# Substitutions in a nanobody against a bacterial glyoxalase

The target is a bacterial glyoxalase: MTATYMHIGIPITEKKPNMIYNEAMKFWVSNVDDYDYKVEYLKFEEGTPFPEELHRRWHVAYAVDDLDRYVDDADRVICDPMDAGPGVRLAFVEKDGAVIELYEDKN

The starting nanobody, numbered sequentially along its chain, is: EVQLVESGGGLVQPGGSLRLSCAASGFTFSSYFMSWVRQAPGKGLEWIGRIYTKGGTDYNPSLKSLVTISRDNSKNTLYLQMNSLRAEDTATYYCARHPPYFFSDDPDDLSYLDYWGQGTTVTVSS

All structures and outcomes here are computed predictions, and none has been confirmed by experiment.

1. Phe33Tyr, in CDR1, scores far above the starting design and becomes the working design. The phenylalanine only rests against target Asp105, whereas the tyrosine contacts and hydrogen-bonds to both Asp105 and Asn107. An added hydroxyl plausibly suits this polar end of the target, but the pose also shifts, so the gain may have several sources. Binder Tyr101 gains a backbone hydrogen bond to target Asn22, binder Phe102 moves onto target Ile20 and Tyr21, and binder Thr53 and Gly56 lose hydrogen bonds.

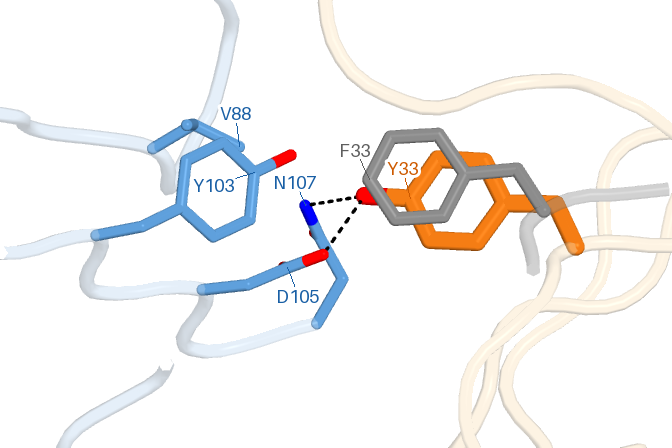
Phe33Tyr, with the old side chain in gray, the new one in orange, and target Val88, Tyr103, Asp105 and Asn107 in blue. Here and below, any dashes link polar atoms that lie close in one sampled model; a bond that most other predictions lack is treated as absent in the text.

2. Tyr115Arg, in CDR3, scores about level with the working design and is not kept. The tyrosine lies against target Asp33 and hydrogen-bonds to Asp34, while the arginine forms a salt bridge with Asp34. A positive charge suits this acidic patch, but it may only make up for the contacts given up with the ring.

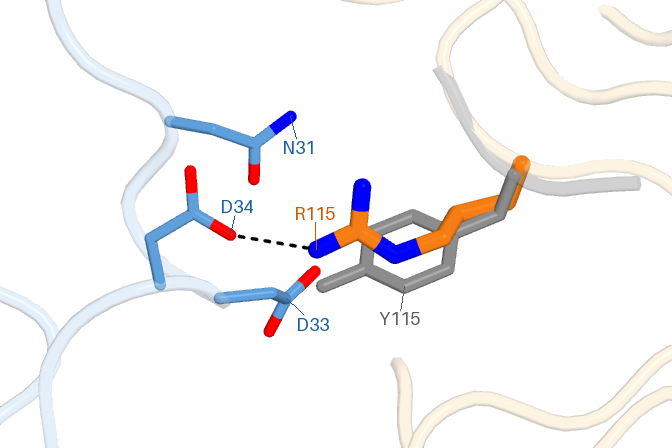
Tyr115Arg beside target Asn31, Asp33 and Asp34.

3. Arg97Lys, in CDR3, is strongly disfavored by the calculation, so arginine stays. Lysine preserves the salt bridge to target Asp33 but loses the hydrogen bond to target Asn31. Other contacts rearrange, with binder Tyr101 letting go of target Asn22 and Leu90. Charge alone seems insufficient here, probably because arginine's broad guanidinium group can reach neighboring partners at once.

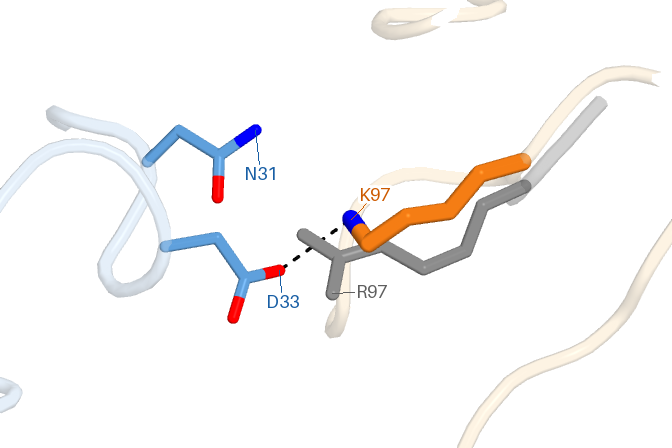
Arg97Lys with target Asn31 and Asp33.

4. Gly26Arg, in CDR1, is predicted to be tolerated but brings no gain and is set aside. Either residue only grazes target Asp33. An added positive charge apparently does little when it forms no salt bridge with the nearby acid.

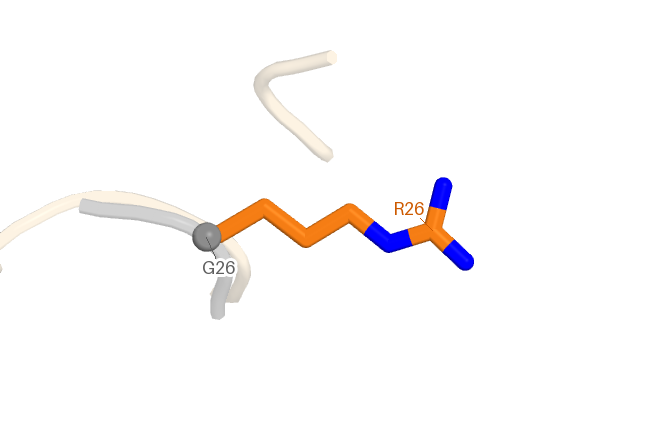
Gly26Arg, with no target residue close enough to be drawn.

5. Tyr33Arg in CDR1, with Phe102Tyr and Asp114Gln in CDR3, scores far below the working design, and the set is dropped. Arginine at 33 loses the hydrogen bonds to target Asp105 and Asn107. The ring at 102 leaves the target's Ile20 patch for Ala84, Gly85 and Pro86. Residue 114 trades its hydrogen bond with target Asn31 for one to the backbone of target Asn18. Any of these changes could contribute, and the trial cannot separate them.

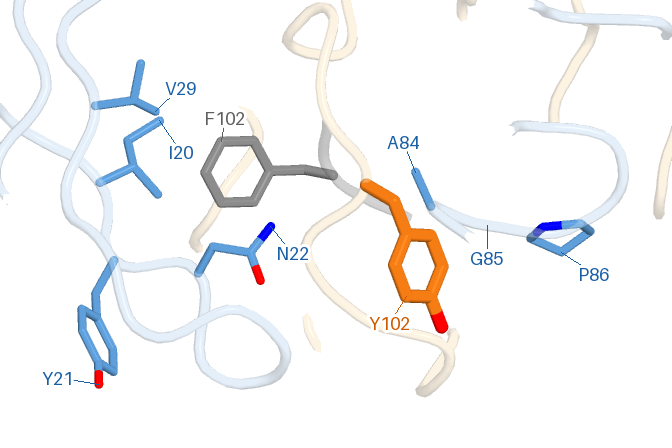
Phe102Tyr with target Ile20, Tyr21, Asn22, Val29 and Ala84 to Pro86.

6. The calculation favors Thr53Pro, in CDR2, and it joins the working design. Neither threonine nor proline does more than brush target Asn107, so direct contacts do not explain the result. Proline restricts the backbone and may steady the loop. Elsewhere, binder Phe103 gains contact with target Ala84, Gly85 and Val88, although similar contacts appear in trial 2 without a net benefit.

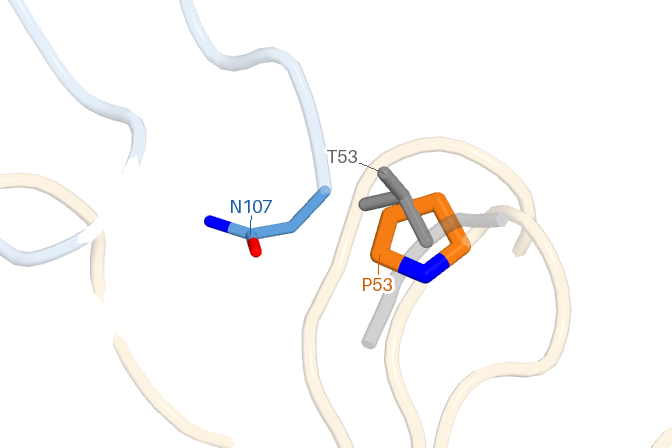
Thr53Pro near target Asn107.

7. Lys54Gln in CDR2, with Phe103Tyr and Tyr115Asn in CDR3, is predicted to be severely damaging and is not carried forward. In the working design, Lys54 pairs backbone to backbone with target Asn107, Phe103 covers the target surface around Pro86, and Tyr115 meets target Asp33 and Asp34. The variant cannot be placed reliably on the target, so its contacts are unknown and no single substitution can be blamed.

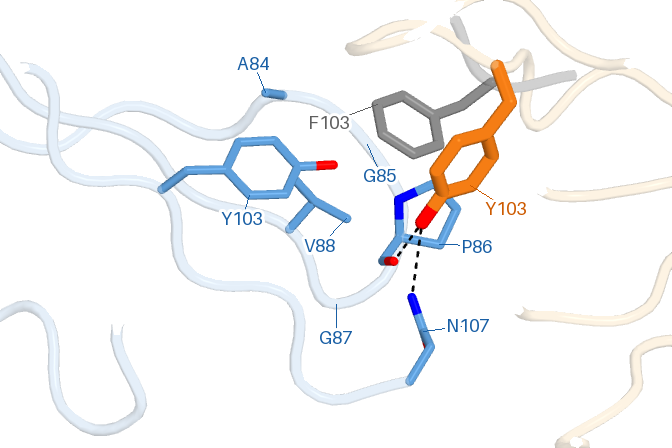
Phe103Tyr with target Ala84 to Val88, Tyr103 and Asn107.

8. Tyr52Phe, in CDR2, scores about the same as the working design, which keeps its tyrosine. Both rings sit against target Asn107. The hydroxyl makes no modelled hydrogen bond to the target, which may be why it is dispensable.

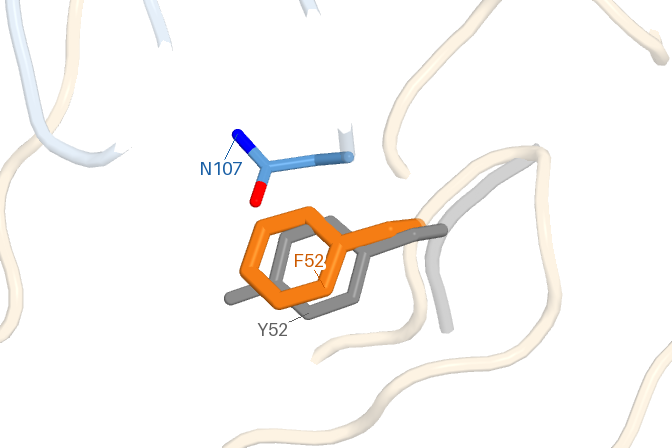
Tyr52Phe beside target Asn107.

9. Tyr52Arg in CDR2, with Phe102Val and Tyr115Val in CDR3, is heavily disfavored and is discarded. These substitutions remove the aromatic rings that lie on target Asn107, the Ile20 patch and Asp33, respectively. Losing so much contact surface is a plausible cause, but the prediction gives no trustworthy arrangement in which to check this.

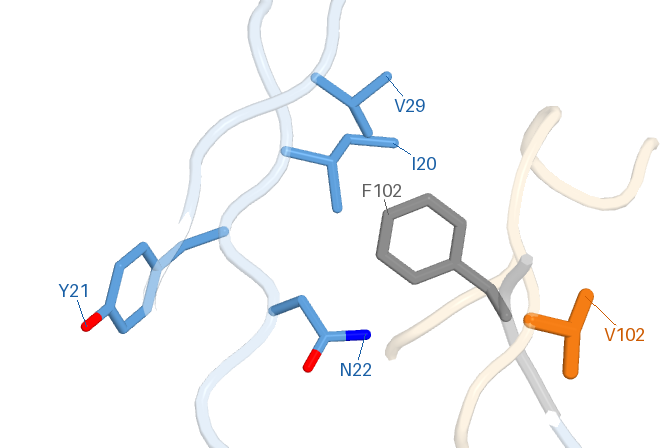
Phe102Val with target Ile20, Tyr21, Asn22 and Val29.

10. Phe103Val, in CDR3, scores below the working design, and phenylalanine is retained. The ring spreads over target Ala84, Gly85, Pro86 and Val88, while valine makes no lasting contact. Both side chains are hydrophobic, so the likely difference is reach: valine seems too short to meet this nonpolar surface.

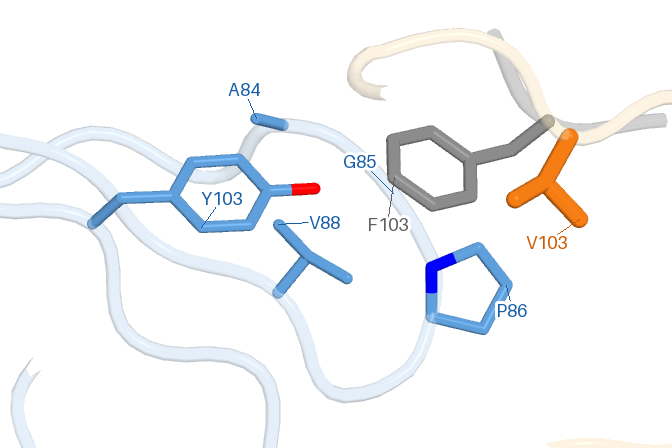
Phe103Val with target Ala84, Gly85, Pro86, Val88 and Tyr103.

11. Pro100His, in CDR3, is neutral in the calculation, leaving the working design unchanged. Proline only skims target Met6 and Tyr103, whereas the larger histidine settles against Met6. There appears to be room for a flat ring, though this contact alone brings no clear advantage.

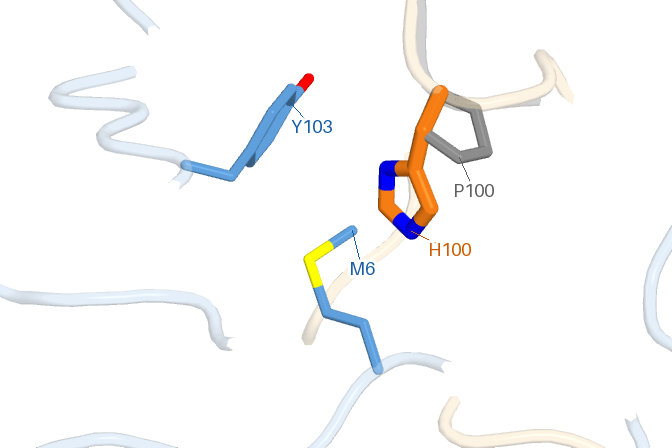
Pro100His with target Met6 and Tyr103.

12. Phe102Ile, in CDR3, is predicted to be damaging and is not adopted. Phenylalanine touches target Ile20, Tyr21, Asn22 and Val29, while isoleucine keeps only Ile20 and Asn22. A branched aliphatic side chain probably covers this stretch of the target's strands less well than a broad ring.

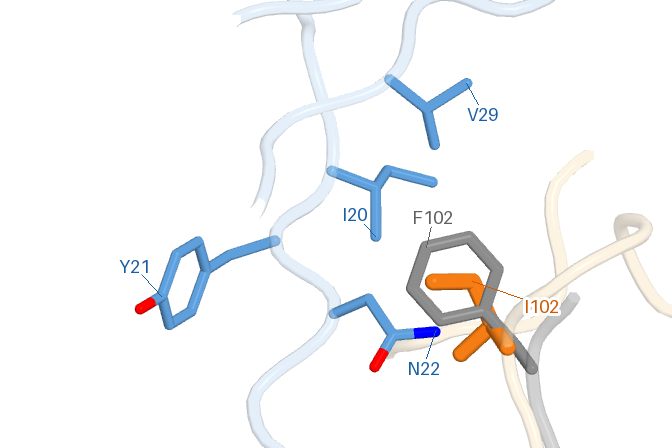
Phe102Ile with target Ile20, Tyr21, Asn22 and Val29.

13. Ser31Gly, in CDR1, scores on a par with the working design, which stays as it is. Neither residue holds a stable contact with the target, consistent with the serine side chain contributing little to the interface.

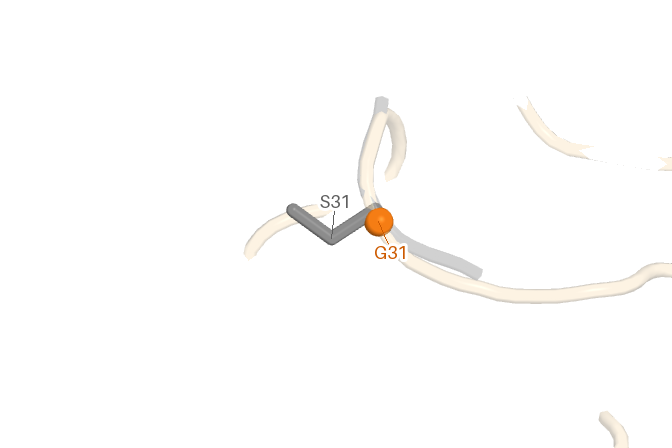
Ser31Gly, with no target residue near enough to be shown.

14. The calculation disfavors Tyr115Trp, in CDR3, so tyrosine remains. Tryptophan still lies against target Asp33 but loses the hydrogen bond to Asp34. Since arginine engages Asp34 and is tolerated in trial 2, a polar link to that target residue seems to matter more than ring size.

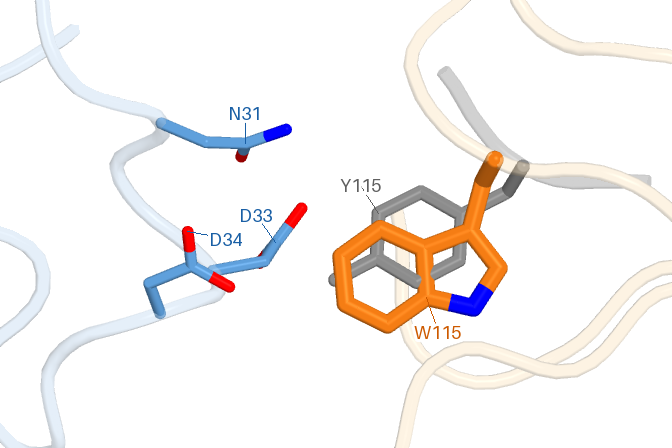
Tyr115Trp beside target Asn31, Asp33 and Asp34.

15. Tyr52Arg, now tried alone, scores below the working design and is rejected. Arginine keeps the contact with target Asn107 and even adds a hydrogen bond, so the contacts do not account for the loss. Given that phenylalanine is tolerated, this CDR2 position may prefer a rigid ring to a flexible, charged chain.

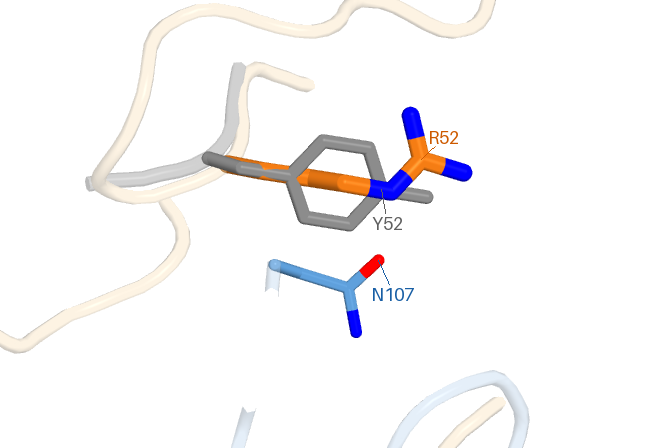
Tyr52Arg beside target Asn107.

16. Ser31Gly and Tyr33Trp in CDR1, with Pro100His in CDR3, are together predicted to be advantageous and enter the working design. Gly31 remains without a stable contact. Trp33 keeps a hydrogen bond to target Asp105, presumably through its indole NH, but gives up target Asn107. His100 rests on target Met6 and Tyr103, which proline hardly reaches, while binder Phe102 loses target Asn22 and Val29. Ser31Gly and Pro100His are each neutral alone, so the gain could come from the tryptophan or from the combination. Without a trial of Tyr33Trp alone, the question stays open.

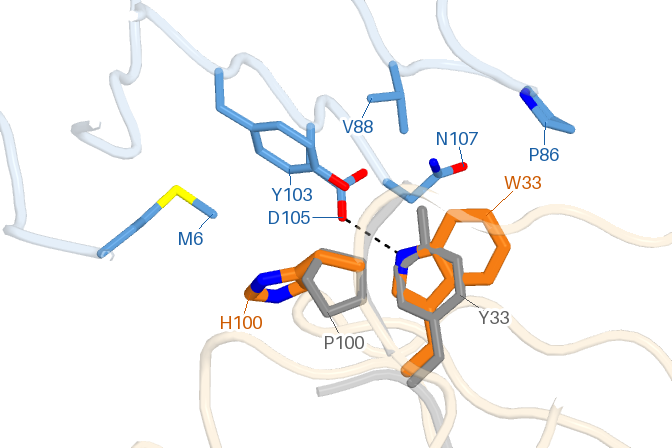
Tyr33Trp and Pro100His with target Met6, Pro86, Val88, Tyr103, Asp105 and Asn107.

The best design overall comes from trial 16. It scores far above the start, has a confidently predicted interface, and differs from the starting sequence by Ser31Gly, Phe33Trp, Thr53Pro and Pro100His.

Its sequence is: EVQLVESGGGLVQPGGSLRLSCAASGFTFSGYWMSWVRQAPGKGLEWIGRIYPKGGTDYNPSLKSLVTISRDNSKNTLYLQMNSLRAEDTATYYCARHPHYFFSDDPDDLSYLDYWGQGTTVTVSS

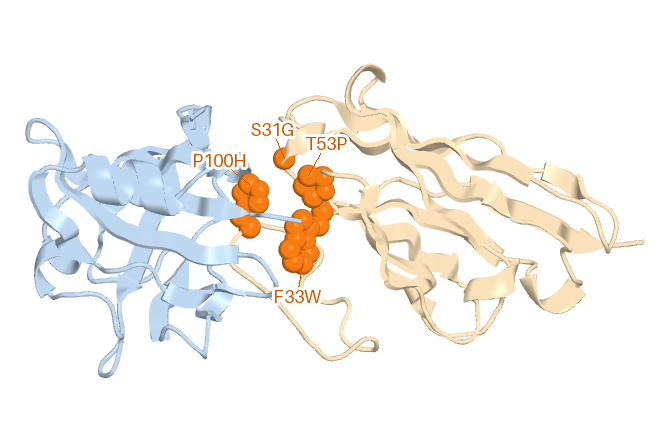
The final complex, with the target in pale blue, the binder in pale orange and the side chains that differ from the start as orange spheres.

Against this target, the predictions favor a CDR3 rich in aromatic rings. Phenylalanine at binder position 102 meets target Ile20, and another at 103 covers the nonpolar surface around target Pro86. Binder Tyr101, never varied, lies against target Met6, His7, Leu90 and Tyr103 and hydrogen-bonds to target Glu101. Around target Asn31, Asp33 and Asp34, the preference is for specific polar partners: arginine at binder position 97, and a residue at 115 that can bond to Asp34, such as tyrosine or arginine. Binder Asp114 also bonds to target Asn31, though it is not tested alone.

Near target Asp105 and Asn107, the predictions favor an aromatic hydrogen-bond donor at binder position 33, either tyrosine or, alongside Gly31 and His100, tryptophan. They also favor tyrosine or phenylalanine at 52 and proline at 53. They disfavor smaller aliphatic residues at 102 or 103, lysine at 97, arginine at 52, tryptophan at 115, and removing several interface rings at once.